# Fitting a nanobody to a Methanobrevibacter transcriptional regulator

How does a binder grip a surface where oily and charged groups sit side by side? This site, on a transcriptional regulator from Methanobrevibacter, mixes leucines and a valine with aspartates and glutamates. Covering hydrocarbon is generally favorable, but stripping water from neighboring carboxylates has a cost.

The target sequence, possibly one domain of the protein: MNISSYRVKVMKTLKDEVKIPTVIVKDCDIVPNHISKVLSELKEVGAVECLNEEAKGRLYGLTDLGDEIVDNLAE

The starting nanobody: QVQLVESGGALVQPGGSLRLSCAASGFMLRFFISRWYRQAPGKEREWVAGMMSNPSKISYEDSVKGRFTISRDDARNTVYLQMNSLKPEDTAVYYCNVGSDGEYWGQGTQVTVSS

This is the structural model for those sequences.
Amino acid sequence: MNISSYRVKVMKTLKDEVKIPTVIVKDCDIVPNHISKVLSELKEVGAVECLNEEAKGRLYGLTDLGDEIVDNLAE
Amino acid sequence: QVQLVESGGALVQPGGSLRLSCAASGFMLRFFISRWYRQAPGKEREWVAGMMSNPSKISYEDSVKGRFTISRDDARNTVYLQMNSLKPEDTAVYYCNVGSDGEYWGQGTQVTVSS
Repeated sequence: MNISSYRVKVMKTLKDEVKIPTVIVKDCDIVPNHISKVLSELKEVGAVECLNEEAKGRLYGLTDLGDEIVDNLAE
Repeated sequence: QVQLVESGGALVQPGGSLRLSCAASGFMLRFFISRWYRQAPGKEREWVAGMMSNPSKISYEDSVKGRFTISRDDARNTVYLQMNSLKPEDTAVYYCNVGSDGEYWGQGTQVTVSS
């Protein structure tokens, strides 16, 4: 599975819930060493944000833009 | 000019409650993620709570879950931290923090929980 499909899976799993990277990896069944890059790319384009910057166990959630992207993918 | 001003810190007894406020000027809080941090003397700053621009997307540090509540009043451009069942371990300077990269900080407000 390539990185672009990982971005879609990660956004979908964050639709209604904030998660830490280890939970995202488990829920999306993606290769663990890709999660940091995927989250960084999603943050760069404004689709996710980190709720607890500079804290242990970083929590990520979809922004309003991220919610809109997922809604347009769903159907 | 962007400014965040915390208030509401006080000396309280264990089991007490406080509500902290962080009033913003120069921008609208409702478009940004808001966070509360705290720092006790001699310790690293630690995250306490966060709320995304969508106020239904909230999370808390484990030790405060069920005791603290973050909320936002868009008309007053203010984010709050309601702190209940306070413990001595909650003693710290509390800071609000706003922005995608956490770029805006207030000056802090002191909370002391002591008998």

Structures and outcomes here all come from a structure prediction model, and none is measured at the bench. Each round makes substitutions in the incumbent, the best nanobody so far. Numbering is sequential along each chain and follows no antibody scheme.

## CDR2 and the target's aspartates

Round 1 changes glycine 50 to alanine, serine 53 to asparagine and asparagine 54 to tyrosine, all in the CDR2 loop. The combination is predicted to impair binding. Originally Ser53 hydrogen bonds to target Asp64, while the other two only graze the surface. The variant cannot be placed reliably. Each side chain grows, so crowding is possible, but no single substitution can be blamed.

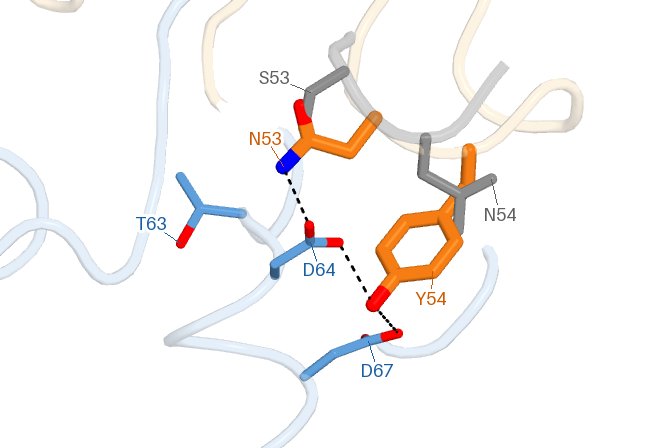
Asparagine 54 to tyrosine and serine 53 to asparagine, with old side chains gray, new ones orange, and target Thr63, Asp64 and Asp67 blue. The close-ups each come from a single predicted structure, whose polar contacts are dashed; a bond that most other predictions lack is treated as absent in the text.

Round 2 tries asparagine 54 to histidine, lysine 57 to leucine and serine 59 to leucine. Predicted binding falls sharply, and the starting design stays. Of the three original residues, only Lys57 is firmly engaged, with a salt bridge to target Asp67 and a hydrogen bond to the backbone of target Leu62. Leucine can make neither, which may explain why no dependable complex emerges.

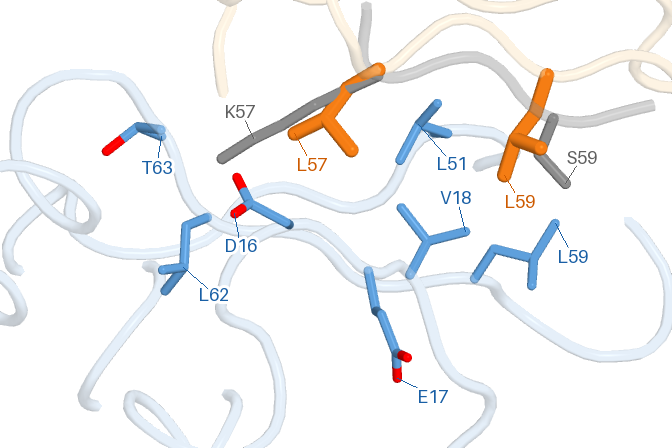
Lysine 57 to leucine and serine 59 to leucine, near target Val18, Leu51, Leu59 and Leu62.

Round 3 pairs serine 53 to glutamate with serine 100 to histidine in CDR3. Together they are predicted to improve binding, and both are carried forward. Binder Glu53 lies against target Thr63 and Asp64 and hydrogen bonds to the latter's backbone, apparently offsetting the closeness of two negative charges. His100 settles against target Glu49, and Lys57 gains a bond to the backbone of target Lys15. In exchange, Met52 loses some packing, and Asp101 gives up its salt bridge with target Lys43 and sits near the like-charged Glu49.

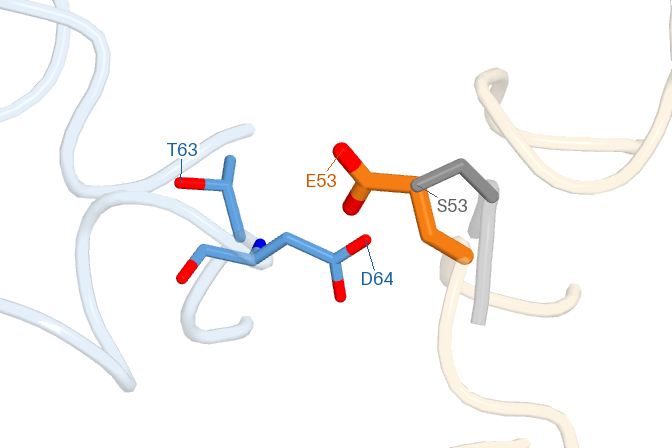
Serine 53 to glutamate, beside target Thr63 and Asp64.

Round 4 changes glutamate 53 to arginine and histidine 100 to serine, and is predicted to impair binding severely. Arginine looks a natural partner for target Asp64, yet the variant finds no reliable position. Its side chain cannot accept a backbone hydrogen bond as glutamate can, so fit may outweigh charge, although the second substitution clouds that inference.

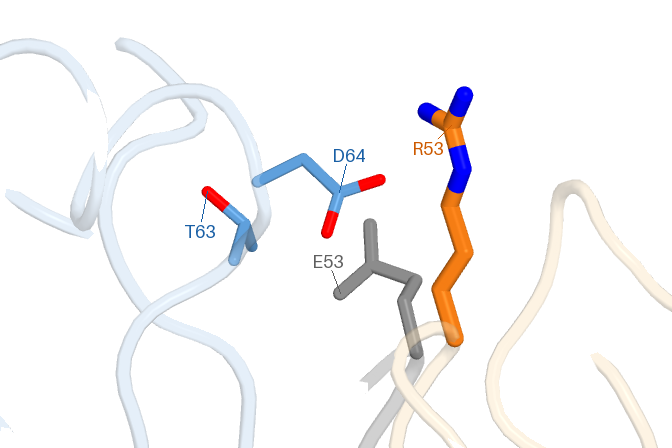
Glutamate 53 to arginine, with target Thr63 and Asp64.

## The target's strands and the loops facing them

In round 5, methionine 52 to tyrosine leaves predicted binding about the same. This CDR2 methionine rests against target Leu51, Gly61 and Thr63. Tyrosine loses Thr63, reaches target Val18, Glu49 and Leu62, and bonds to the backbones of Glu49 and Gly61. The cost of burying its hydroxyl may cancel those gains. The incumbent keeps methionine.

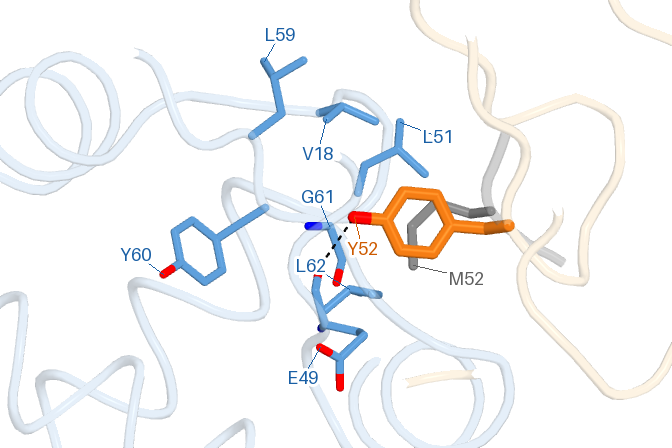
Methionine 52 to tyrosine, among target Val18, Glu49, Leu51, Gly61 and Leu62.

Round 6 takes arginine 35 to lysine in CDR1, and modelled binding suffers greatly. Arginine hydrogen bonds to the backbones of target Cys50 and Leu51. Lysine keeps the charge, the Cys50 bond and the packing against Leu51, but loses the Leu51 bond. Arginine's broad guanidinium group seems suited to spanning neighboring backbone sites in a way that a single amine is not.

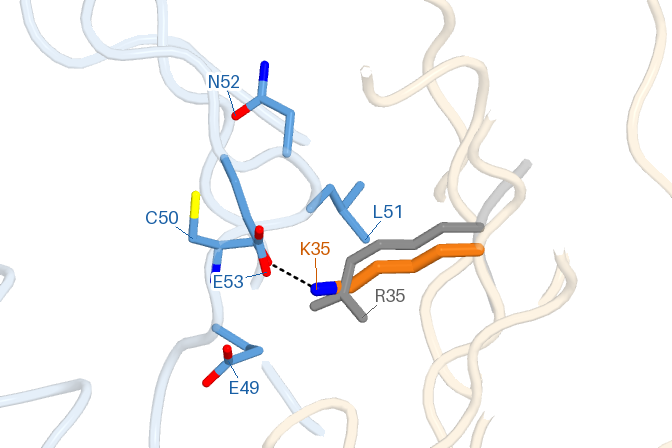
Arginine 35 to lysine, along the target stretch from Glu49 to Glu53.

Round 7 combines arginine 30 to proline, methionine 51 to phenylalanine and aspartate 101 to proline, one in each CDR. These are predicted to impair binding heavily. The first two original residues scarcely meet the target, and removing Asp101 should ease repulsion from target Glu49, so contacts do not explain why the variant lacks a credible placement. The prolines or the bulky ring might distort the loops.

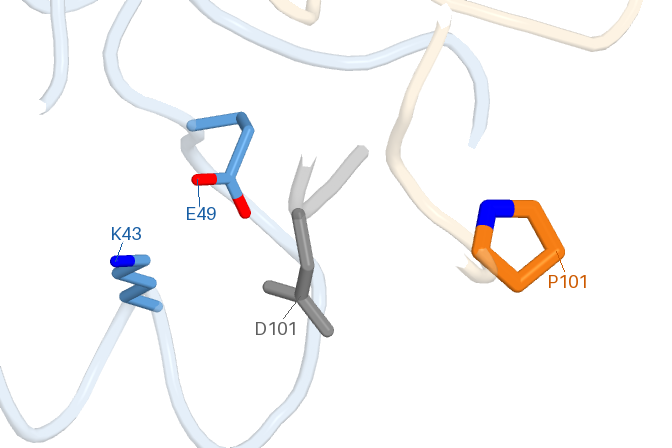
Aspartate 101 to proline, overlaid on the earlier design's pose near target Lys43 and Glu49.

Round 8 brings phenylalanine 31 to serine and isoleucine 33 to leucine in CDR1, plus serine 56 to lysine in CDR2. Predicted binding improves, and all three join the incumbent. Where Ile33 leans on target Glu49, Leu33 also reaches target Leu51, and Met52 picks up target Val18. Positions 31 and 56 make no lasting contact before or after. Better hydrophobic fit at 33 is plausible, though it is not tested alone.

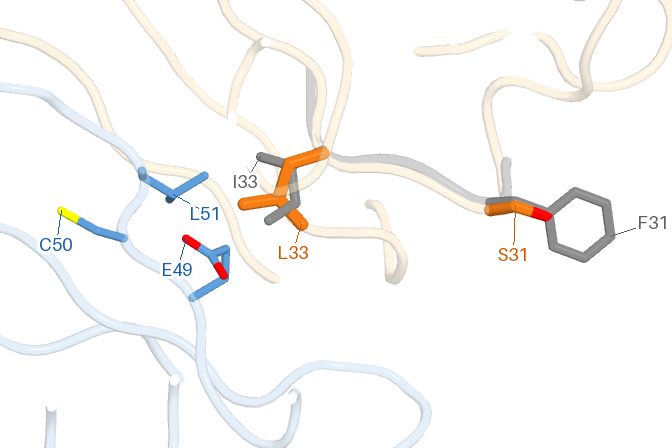
Isoleucine 33 to leucine and phenylalanine 31 to serine, with target Glu49, Cys50 and Leu51.

## Around target Glu49 and Asp64

Histidine 100 to threonine, in round 9, is predicted to impair binding. The smaller side chain only brushes target Glu49, where the ring made real contact. Met52 also loses target Val18, and binder Glu53 loses its backbone bond to target Asp64, suggesting that this CDR3 position influences how CDR2 sits.

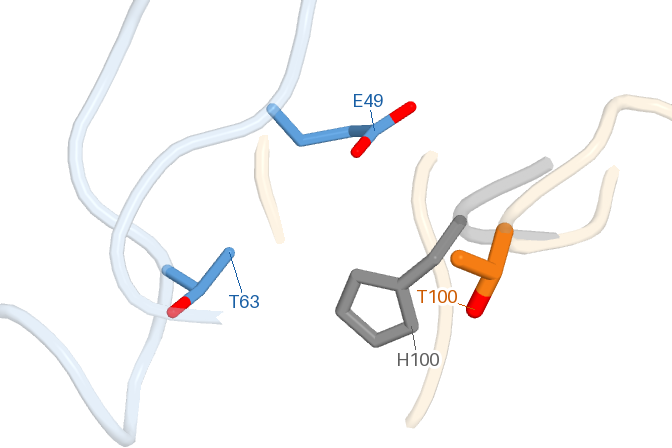
Histidine 100 to threonine, near target Glu49 and Thr63.

Round 10 returns glutamate 53 to serine, which weakens predicted binding. Serine still hydrogen bonds to target Asp64 but lacks glutamate's packing and backbone bond. Contacts shift elsewhere too: Arg35 gains a salt bridge with the target's own Glu53, while Lys57 loses target Lys15 and His100 loses target Glu49. This isolates a benefit of glutamate over serine, probably owed to its reach.

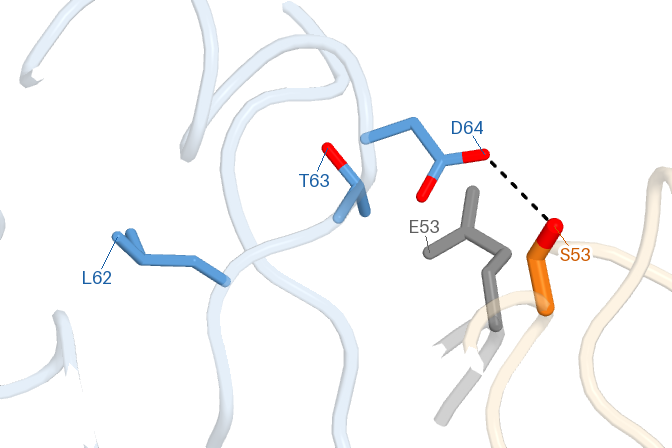
Glutamate 53 to serine, beside target Leu62, Thr63 and Asp64.

Round 11 changes neighboring asparagine 54 to valine and is predicted to impair binding drastically. Asn54 only skims target Asp64, yet the variant has no trustworthy placement, so contacts offer little explanation. Asparagine readily adopts turn conformations that branched valine resists, and it may help shape CDR2. The earlier variants with tyrosine or histidine here are consistent with that idea.

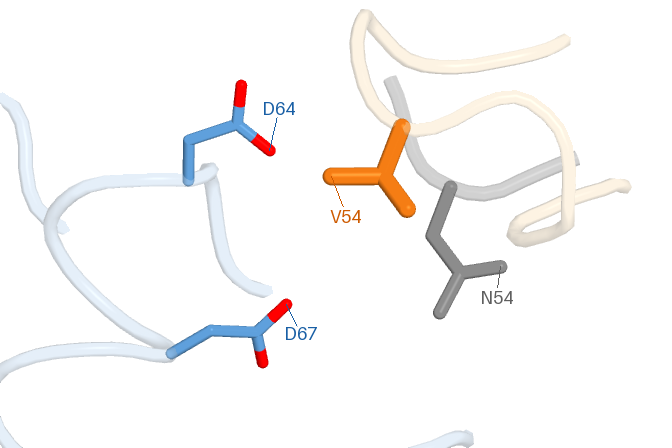
Asparagine 54 to valine, with target Asp64 and Asp67.

## Around target Val18 and Leu51

Round 12 couples arginine 35 to serine with isoleucine 58 to leucine in CDR2. Modelled binding drops steeply, leaving the complex uncertain. Ile58 has only a glancing contact with target Val18, whereas Arg35 bonds to the backbones of target Cys50 and Leu51. Given the lysine result, serine's short reach is the likelier cause.

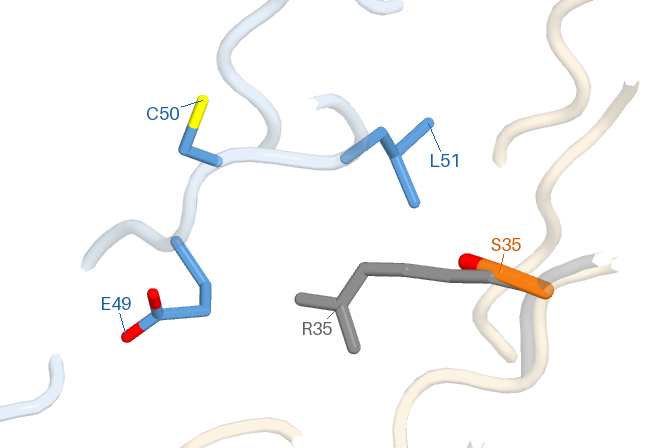
Arginine 35 to serine, overlaid on the earlier design's pose beside target Glu49, Cys50 and Leu51.

Lysine 57 to methionine, the round 13 substitution, is predicted to impair binding. Methionine lies along target Asp16, Glu17 and Val18, and framework Arg45 gains a salt bridge with target Glu54. That apparently does not repay the loss of lysine's amine, which ties together target Asp67 and the backbones of Lys15 and Leu62.

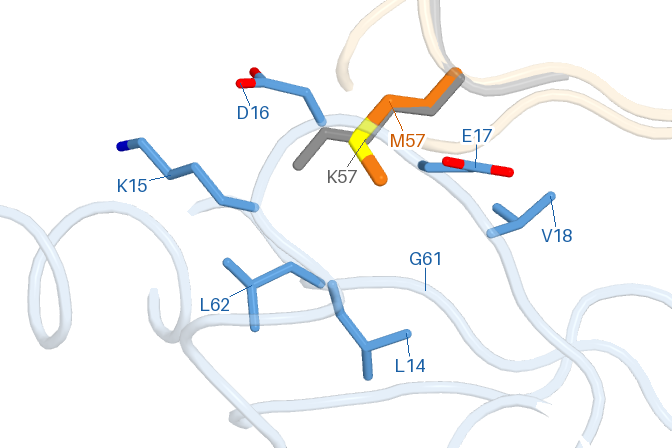
Lysine 57 to methionine, near target Lys15, Asp16, Glu17, Val18 and Leu62.

In round 14, serine 59 to glycine in CDR2 is predicted to improve binding and is kept. Serine lightly touches target Val18 and Leu59. Glycine does likewise and also grazes target Leu51, while His100 loses its packing against target Glu49. These contacts do not account for the gain, though removing a hydroxyl beside a hydrophobic patch may help.

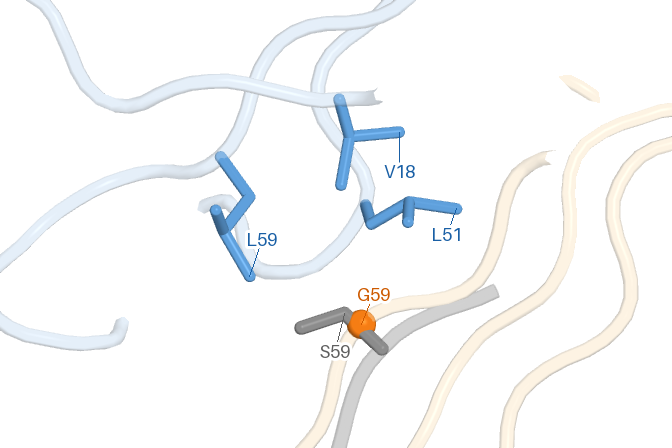
Serine 59 to glycine, facing target Val18, Leu51 and Leu59.

## CDR1 and its CDR2 neighbor

Round 15 tries arginine 30 to serine with methionine 52 to isoleucine. The pair is predicted to impair binding greatly, with no convincing complex. Arg30 hardly reaches target Asp64, but Met52 fits against target Leu51, Gly61 and Thr63. Since tyrosine is tolerated at 52, isoleucine's branching near the backbone may be the trouble. However, both variants that replace Arg30 fare badly, so its loss may matter too.

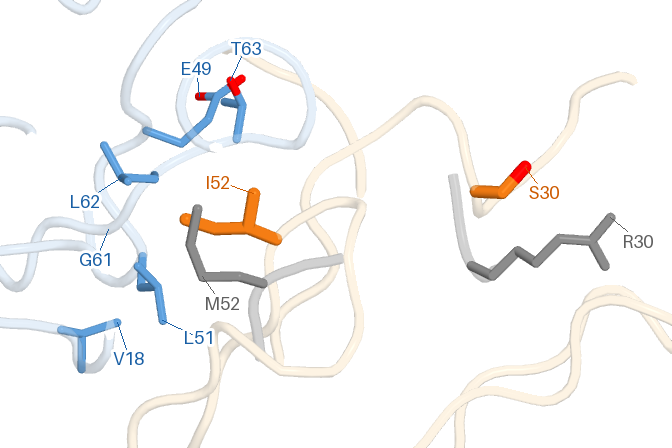
Methionine 52 to isoleucine and arginine 30 to serine, with target Val18, Leu51, Gly61 and Thr63.

Round 16 changes phenylalanine 32 to tyrosine in CDR1, and predicted binding is essentially unchanged. Neither ring holds a steady contact with the target, so the added hydroxyl presumably has little to offer. The incumbent stays.

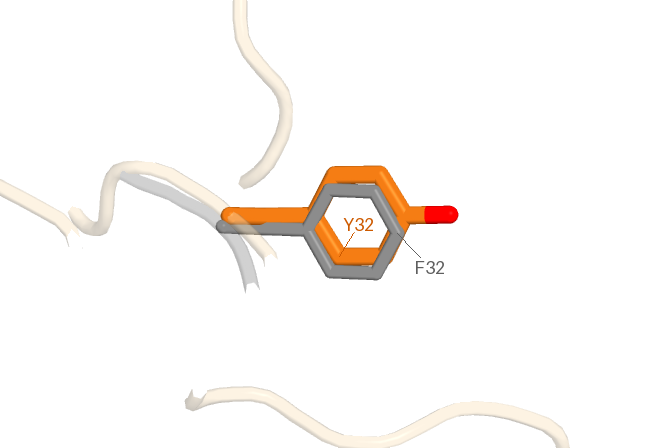
Phenylalanine 32 to tyrosine, with no target residue close enough to draw.

## The interface as a whole

The best design is the one from round 14, carrying Ser31, Leu33, Glu53, Lys56, Gly59 and His100. It is predicted to bind far better than the start, with moderate confidence in the modelled interface.

Its sequence: QVQLVESGGALVQPGGSLRLSCAASGFMLRSFLSRWYRQAPGKEREWVAGMMENPKKIGYEDSVKGRFTISRDDARNTVYLQMNSLKPEDTAVYYCNVGHDGEYWGQGTQVTVSS

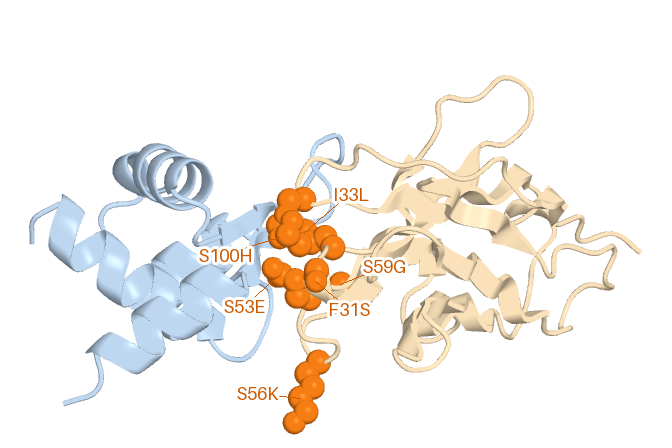
The whole final complex, with the target pale blue, the binder pale orange and side chains that differ from the start as orange spheres.

The predictions favor a binder whose long polar side chains reach the target's backbone: arginine at 35 for target Cys50 and Leu51, glutamate at 53 for target Asp64, and lysine at 57 for target Lys15 and Leu62, with a salt bridge to Asp67 as well. Around target Leu51, they favor hydrophobic cover from binder Leu33, framework Trp47 (never varied) and methionine or tyrosine at 52. They also prefer asparagine at 54, glycine at 59, and histidine over threonine at 100, for less certain reasons.

They disfavor shortening Arg35, removing the amine at 57 and putting valine at 54. Isoleucine at 52, arginine at 53 and loop prolines are also suspect, though tested only alongside other substitutions. On this acidic surface, predicted binding appears to depend more on where a side chain can pack and hydrogen bond than on opposite charge alone.